Q: The target is an LSM domain-containing protein: MKRSELEKYLGKVVTIKLFDNDVITGELHKTGEERFRNDQNLYIPQKCYFLINPQSCLFKSSHVKKLTEGR
The starting antibody Fv, numbered sequentially along each chain, is: VH: DVQLVESGGGLVQPGGSLRLSCTVSGISVRNAAITWVRQAPGKGLEYIGYIRSKGSTNYADSVKGRFTISKDTSKNTVYLQMNSLRAEDTAVYYCARNLDASVSLGLWGQGTLVTVSS VL: DIQMTQSPSTLSASVGDRVTITCQSSQNVYDNDFLSWYQQKPGKAPKLLIYWVNNLQSGVPSRFSGSGSGTEFTLTISSLQPDDFATYYCAGTYDDGVLTFGQGTKLEIK

Backbone model:
């Protein structure tokens, strides 16, 4: 998935299908946001993404096969 | 905080069965992939298999057909069912949770020992 | 039938040395960067050091670094400390999500 397309959903609840067909659901965030400064894994990486509520694994935009807004 | 705790290890005879548990706290197994890795005494790390967030599984050839990974989301627990056990299955068994989509294993349990011997 | 080969199998070094461990894969890892490094001390579970080739896990000292792409990868410790004597493993991930470990490199005090 292109980065610009994924970033349209920042802050929204999404359901994501990853490159290996696993499925995760939560609120989409980008690494490096100030609120995450105390977690090096969520603050230092460049151009990575993760979900919260609940927290997911880290992924890159290229790892996203499919995105649907909502749960 | 996220924690994984393995249990159910012990002594079992060849040809026997044993079920290991990986109890997860701090995250839901609905949104986490869990990997089993074993280490025979004095040996390196060996991938066993994993269960994805949605419940699909994959197994190493050495255990395929003998081992089954499942999960119970109501108990936030992943199981490793081991059947037709052999002496070479003797190892410490770890469960681990992926940090990232590449299955980098960011959090590990402390392991549970399985000994297959007469 | 993917193989991960680490070199050397055993490495002797002194505190303060720069140490390099190499990992080679028989096939490209997924995206050329699905490679992680682990440290293990006797009697303990492995600990993730580096993910996606060169990203430090939370709490890992900056003297650890990783590099490489595709089939060849390197872990470097810039100035070896007493706490760094351990066994190190690389692990590669492929397009089916399957993880393969190298055989390990034991780092010993000289």
């Amino acid at each position: 998935m292109k980065r610009s397309e994924l970033e349209k959903y920042l802050g929204k609840v999404v359901t994501i299908k990853l490159f290996d067909n696993d499925v995760i659901t939560g609120e989409l965030h980008k690494t490096g946001e100030e609120r995450f400064r105390n977690d090096q894994n969520l603050y230092i990486p460049q151009k990575c993404y993760f979900l919260i509520n609940p927290q997911s694994c880290l992924f890159k935009s290229s790892h996203v096969k499919k995105l649907t807004e909502g749960r | 905080d996220v924690q994984l705790v393995e249990s159910g290890g012990g002594l079992v005879q060849p040809g026997g069965s044993l079920r290991l548990s990986c109890t997860v706290s701090g995250i839901s197994v609905r949104n986490a992939a869990i990997t089993w890795v074993r280490q025979a005494p004095g040996k390196g790390l060996e991938y066993i298999g994993y269960i994805r967030s949605k419940g699909s599984t994959n197994y190493a050839d050495s255990v395929k057909g003998r081992f089954t990974i499942s999960k119970d989301t109501s108990k936030n627990t992943v199981y490793l069912q081991m059947n037709s056990l052999r002496a070479e299955d003797t190892a410490v068994y770890y469960c681990a949770r992926n940090l990232d989509a590449s299955v980098s294993l960011g959090l590990w349990g402390q392991g549970t020992l399985v000994t297959v011997s007469s | 039938d993917i193989q991960m080969t680490q070199s050397p199998s055993t490495l002797s070094a002194s505190v303060g040395d720069r140490v390099t461990i190499t990992c080679q894969s028989s096939q490209n890892v997924y995206d050329n960067d699905f490679l992680s490094w682990y440290q293990q001390k006797p009697g303990k579970a492995p600990k993730l050091l580096i993910y996606w080739v060169n990203n430090l896990q939370s709490g890992v000292p900056s003297r650890f670094s990783g590099s490489g792409s595709g089939t060849e990868f390197t872990l470097t410790i810039s100035s070896l400390q007493p706490d760094d004597f351990a066994t190190y493993y690389c692990a590669g991930t492929y397009d089916d999500g399957v993880l393969t470990f190298g055989q390990g490199t034991k780092l010993e005090i000289k």

A: All structures and binding changes here are a model's predictions, not measurements.

Q: How does a candidate with VL Y30F and VL W52Y fare?

A: It ranks far worse than the start. VL Phe30 still lies against target Phe19. VL Tyr52 hydrogen-bonds to target His63 and the Leu58 backbone, but gives up the tryptophan's packing against Leu58 and Phe59. Neither change can be blamed alone.

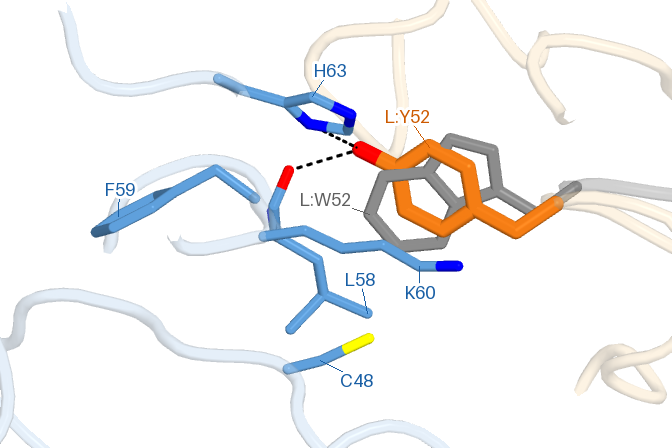
VL W52Y is shown with the old side chain gray, the new one orange, and target residues including Leu58, Phe59 and His63 blue. Only one of the repeated predictions is pictured each time, with dashes for its possible hydrogen bonds; the discussion ignores those that don't recur across predictions.

Q: What about VH R52K with VL F34W?

A: This is a far poorer predicted binder. VH Lys52 keeps the salt bridge to target Asp20, and VL Trp34 still meets target Phe19 and His63. VL Asp31 loses its hydrogen bond to target His63, which hardly explains so large a drop.

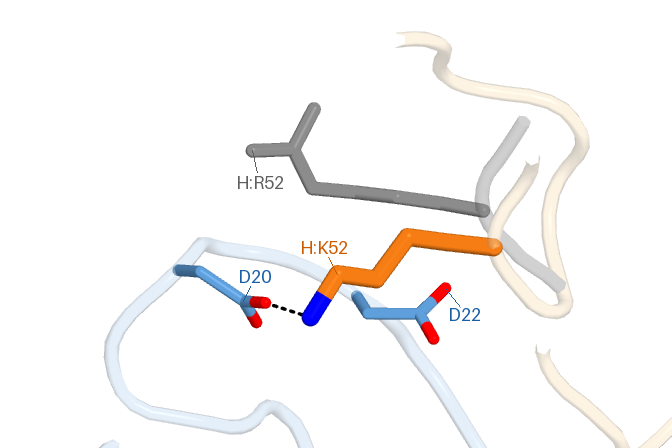
VH R52K appears with target Asp20 and Asp22.

Q: And VL Y51N, in the framework?

A: It is predicted to weaken binding. The tyrosine rests against target Leu58, while the smaller asparagine makes no lasting contact. VH Leu99 also loses its packing there, so the ring may support neighboring contacts.

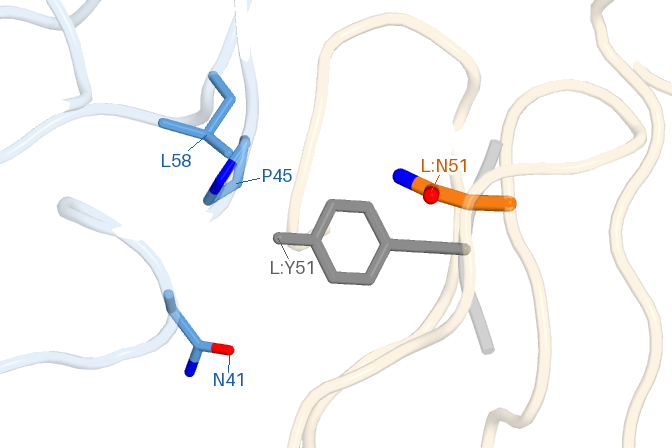
VL Y51N is drawn with target Asn41, Pro45 and Leu58.

Q: What happens with VH R97D and VL D95Q?

A: The candidate comes out behind in the prediction. VH Arg97 hydrogen-bonds to the backbone of target Gln55, and the shorter aspartate does not. Nearby CDR-H3 residues also lose packing against target Leu58. VL residue 95 only grazes target Phe19 either way, so the VH change is the likelier cause, though it is not isolated.

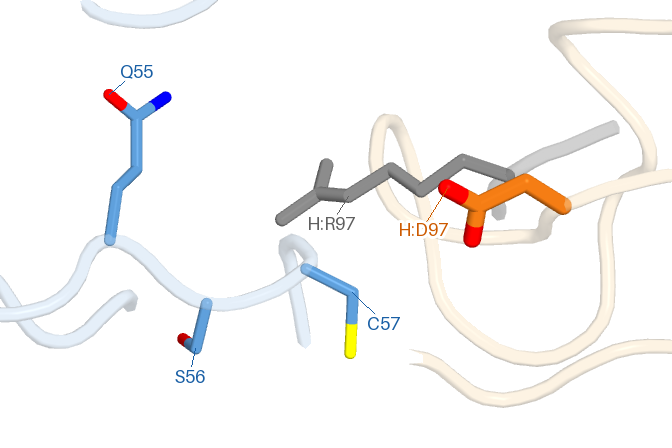
VH R97D is shown with target Gln55, Ser56 and Cys57.

Q: How about VH D100N and VH A101S, both in CDR-H3?

A: The pair ranks better and becomes the parent sequence. The contacts do not explain why. The old residues engage target Leu58 and Phe59, whereas the new ones only brush Cys57 and Leu58. VL Ser58 gains a hydrogen bond to target Gln40, but VH Arg52 loses its salt bridge to target Asp20.

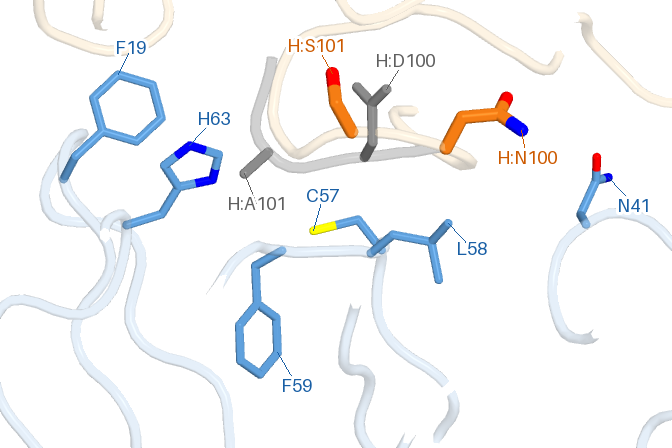
VH D100N and A101S appear with target residues including Cys57, Leu58 and Phe59.

Q: What do VH S53R and VH V103R do?

A: They are predicted to strengthen binding, and both carry forward. In CDR-H2, VH Arg53 keeps the backbone hydrogen bond to target Asp22, replaces serine's side-chain bond with a salt bridge, and packs against Asp22 and Ile24. VH Arg103 only skims target Asp20. Positive charge plausibly suits this acidic patch, even though VH Asn31 loses contacts nearby.

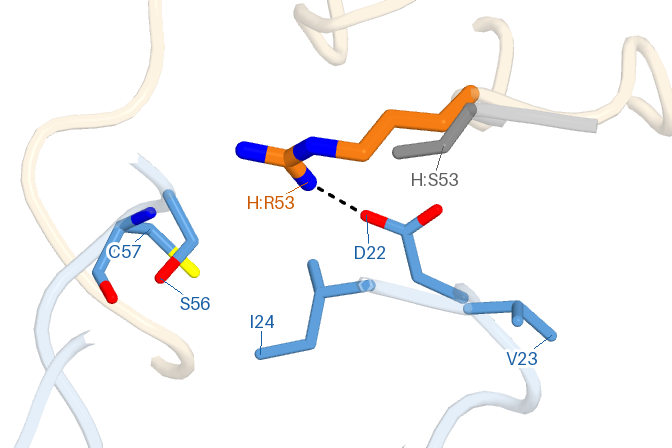
VH S53R is drawn with target Asp22, Val23 and Ile24.

Q: And VL D95E, in CDR-L3?

A: It ranks about the same, so the parent sequence stays. The aspartate hardly reaches target Phe19, and the glutamate has no stable partner, as fits a peripheral position.

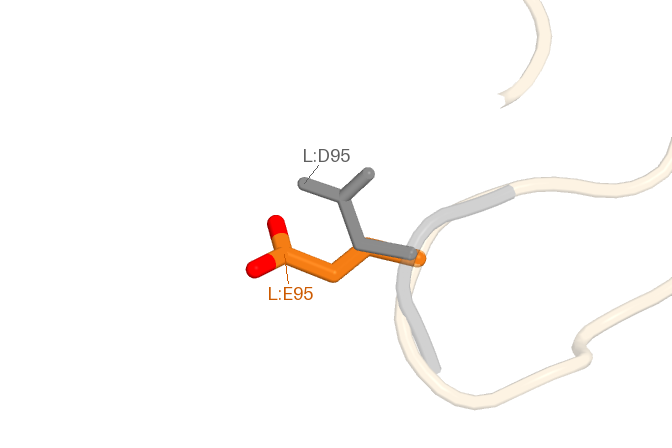
VL D95E is shown with no target residue close enough to draw.

Q: What about VH Y50D with VH R53L?

A: This is predicted to be highly damaging. VH Asp50 loses the tyrosine's hydrogen bond to target Asp20. VH Leu53 leaves target Asp22 and Ile24 for Ser56. Adding an acid while removing a base probably suits this patch poorly, although VH Arg52 regains its salt bridge.

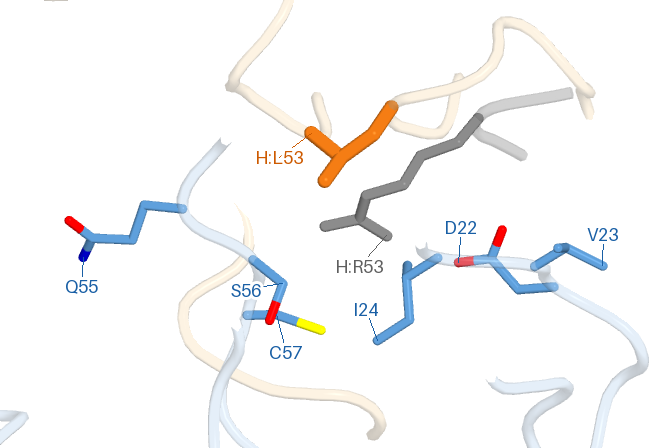
VH R53L appears with target Asp22, Ile24 and Ser56.

Q: How do VH Y50R and VL D33Y fare?

A: They come out far behind in the prediction. VH Arg50 forms a salt bridge with target Asp20 in place of a hydrogen bond. In CDR-L1, VL Tyr33 trades the salt bridge to target Lys60 for packing there and contacts with target His63. Losing that charge pair may outweigh the gains, or the arginine may fit badly.

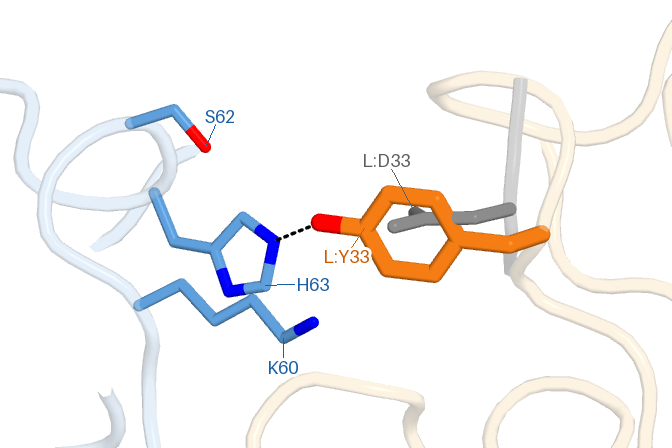
VL D33Y is drawn with target Lys60, Ser62 and His63.

Q: What does VH R53M do alone?

A: It ranks far worse. Methionine is long and flexible but uncharged, and it settles against target Ser56, abandoning Asp22 and Ile24. As the only change, it suggests that the arginine's hold on this strand matters greatly.

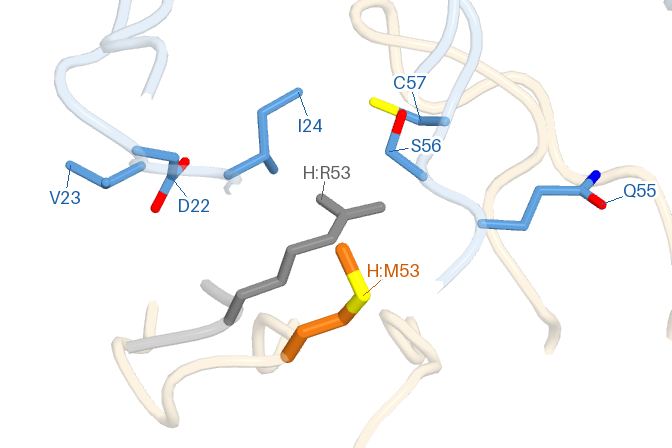
VH R53M is shown with target Asp22, Ile24 and Ser56.

Q: And VL W52Y by itself?

A: It is predicted to be tolerated, ranking about level, and is not kept. The tyrosine again exchanges packing against target Leu58 and Phe59 for a hydrogen bond to the Leu58 backbone, while VL Tyr51 gains contacts with target Asn41 and Pro45. The earlier drop may therefore reflect VL Y30F, the combination, or the different parent sequence.

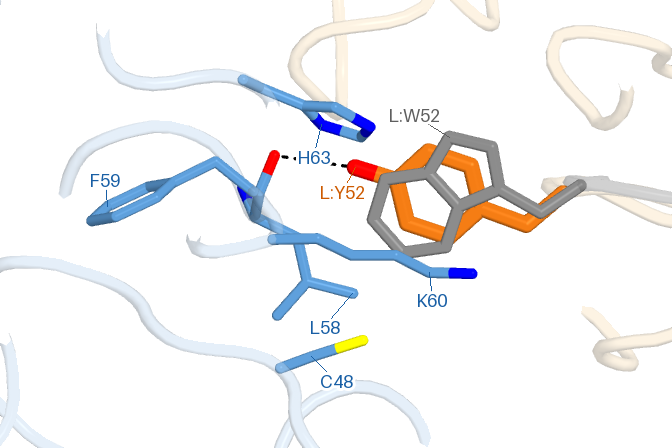
VL W52Y appears with target Cys48, Leu58, Phe59, Lys60 and His63.

Q: What about VH N98D, in CDR-H3?

A: It is a better predicted binder and becomes the parent sequence. The asparagine only grazes target Cys57, and the aspartate lies near target Asp22. Like charges would normally repel, so the contacts leave this gain unexplained.

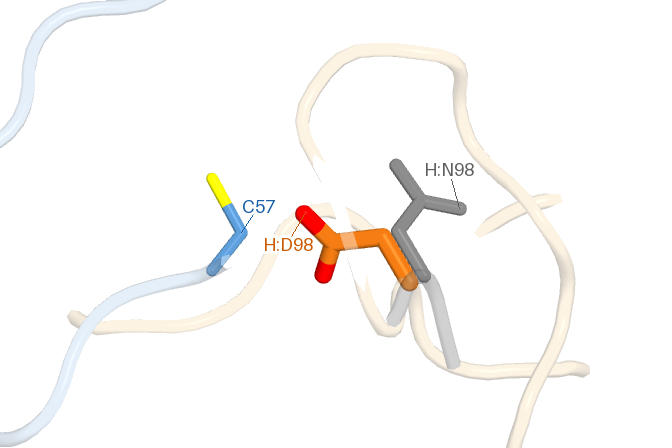
VH N98D is drawn with target Cys57.

Q: How does VL S58Y, in CDR-L2, compare?

A: It ranks worse. The serine's backbone hydrogen bond to target Asn41 gives way to ring packing against Gln40. VL Gln57 and Gly59 also lose their hydrogen bonds to these target residues, suggesting that the bulk disturbs a close polar fit.

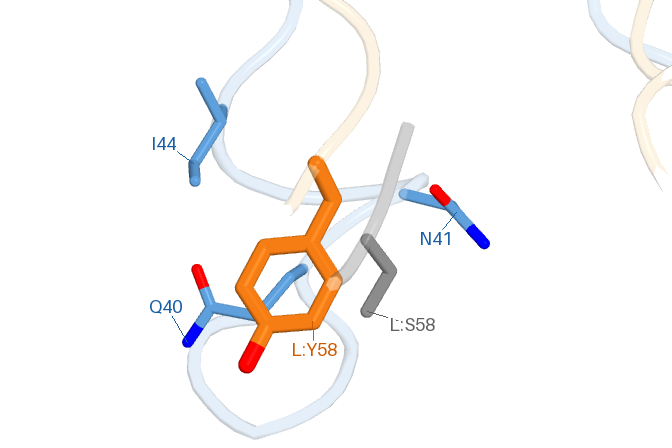
VL S58Y is shown with target Gln40, Asn41 and Ile44.

Q: What happens with VH S101A and VL D96L?

A: They are predicted to weaken binding. In the current parent sequence, VH Ser101 hydrogen-bonds to target His63 and the Leu58 backbone. Alanine keeps the backbone bond and adds packing against target Leu18, but has no hydroxyl for His63. VL residue 96 touches the target only lightly either way. The missing hydroxyl is a plausible cause, though not an isolated one.

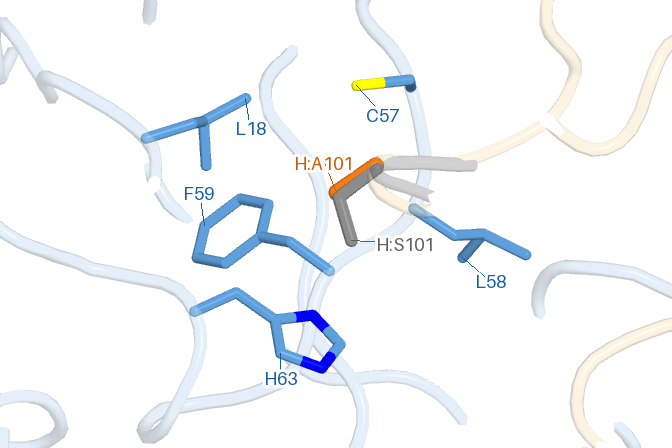
VH S101A appears with target Leu18, Leu58, Phe59 and His63.

Q: And VH R53K with VL Y51F?

A: The candidate is a far poorer predicted binder. VH Lys53 retains the charge and the contact with target Ile24, yet loses its hold on Asp22. VL Phe51 stays against target Leu58 but cannot make the tyrosine's hydrogen bond to Asn41. Either loss could contribute.

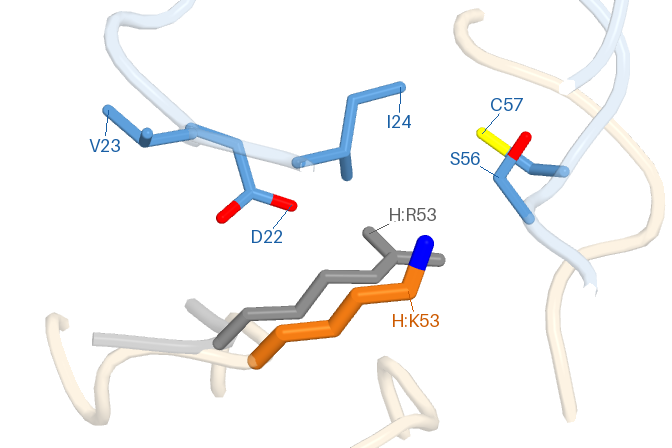
VH R53K is drawn with target Asp22, Val23 and Ile24.

Q: What about VH Y50F with VL D33P?

A: The prediction puts them behind. Lacking a hydroxyl, VH Phe50 loses the hydrogen bond to target Asp20, and VL Pro33 loses the salt bridge to target Lys60. VL Asp31 and Phe34 shed contacts too, perhaps because proline reshapes CDR-L1.

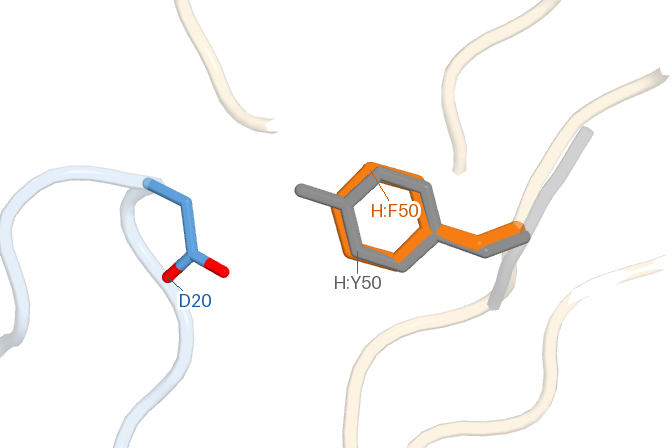
VH Y50F is shown with target Asp20.

Q: How does VH L99I fare?

A: It is predicted to be damaging. The leucine lies against target Asn41 and pairs backbone to backbone with Leu58, and isoleucine does neither. Branching closer to the main chain may hinder the CDR-H3 shape that this pairing needs.

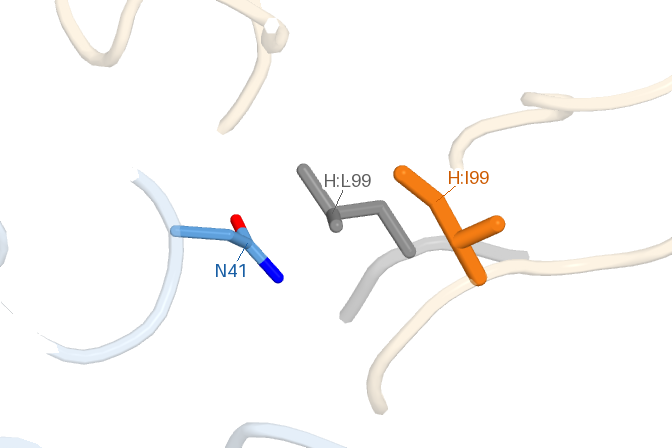
VH L99I appears with target Asn41.

Q: And VH Y50K with VH R53L?

A: That candidate ranks far worse. VH Lys50 scarcely reaches target Asp20, the tyrosine's hydrogen-bond partner. VH Leu53 keeps the backbone bond to target Asp22 but cannot form the salt bridge. A new bridge from VH Arg103 to target Asp20 apparently does not compensate.

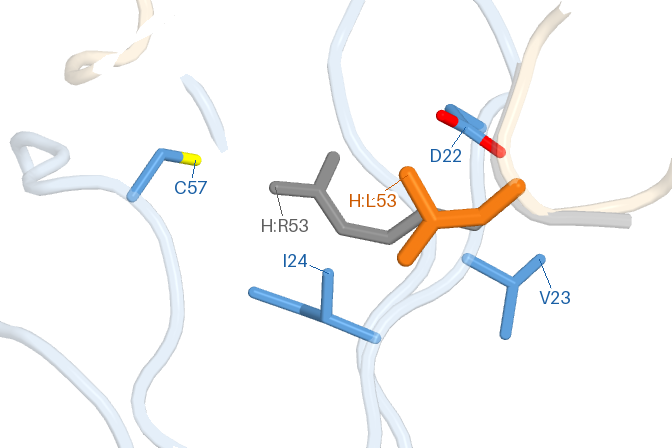
VH R53L is drawn with target Asp22, Val23 and Ile24.

Q: Which design is best overall?

A: The one carrying VH S53R, N98D, D100N, A101S and V103R, with VL unchanged. It ranks far better than the start, and its interface is predicted with confidence.
Its sequence is: VH: DVQLVESGGGLVQPGGSLRLSCTVSGISVRNAAITWVRQAPGKGLEYIGYIRRKGSTNYADSVKGRFTISKDTSKNTVYLQMNSLRAEDTAVYYCARDLNSSRSLGLWGQGTLVTVSS VL: DIQMTQSPSTLSASVGDRVTITCQSSQNVYDNDFLSWYQQKPGKAPKLLIYWVNNLQSGVPSRFSGSGSGTEFTLTISSLQPDDFATYYCAGTYDDGVLTFGQGTKLEIK

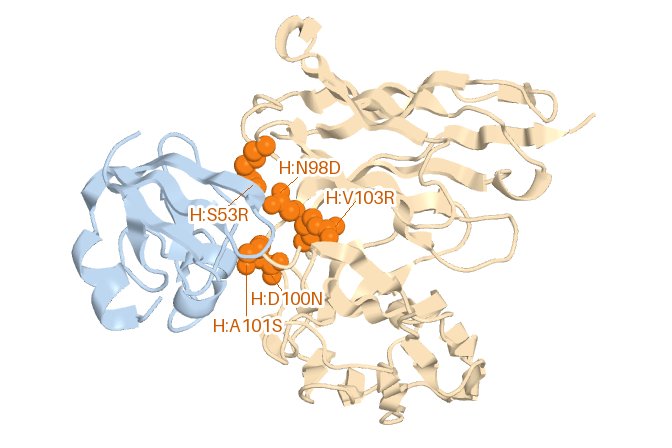
The final complex shows the target in pale blue, the binder in pale orange, and side chains that differ from the start as orange spheres.

Q: What does this target want from a binder?

A: At target Asp20 and Asp22, the predictions favor well-placed hydrogen-bond donors: VH Arg53 most clearly, alongside VH Tyr50 and Arg52. Positive charge alone does not seem enough. Along target Leu58 to His63, they favor backbone pairing by VH Leu99 and Ser101, aromatic rings at VL 34, 51 and 52, and an acid at VL 33 facing target Lys60. VH Asp98 is also favored, for no evident structural reason.

They argue against a hydrophobic replacement at VH 53, isoleucine at VH 99, shrinking VL Tyr51, and bulk at VL 58 beside target Gln40 and Asn41. The preferences at VH 50, 52 and 101 and VL 33 and 34 rest on paired changes and are less certain.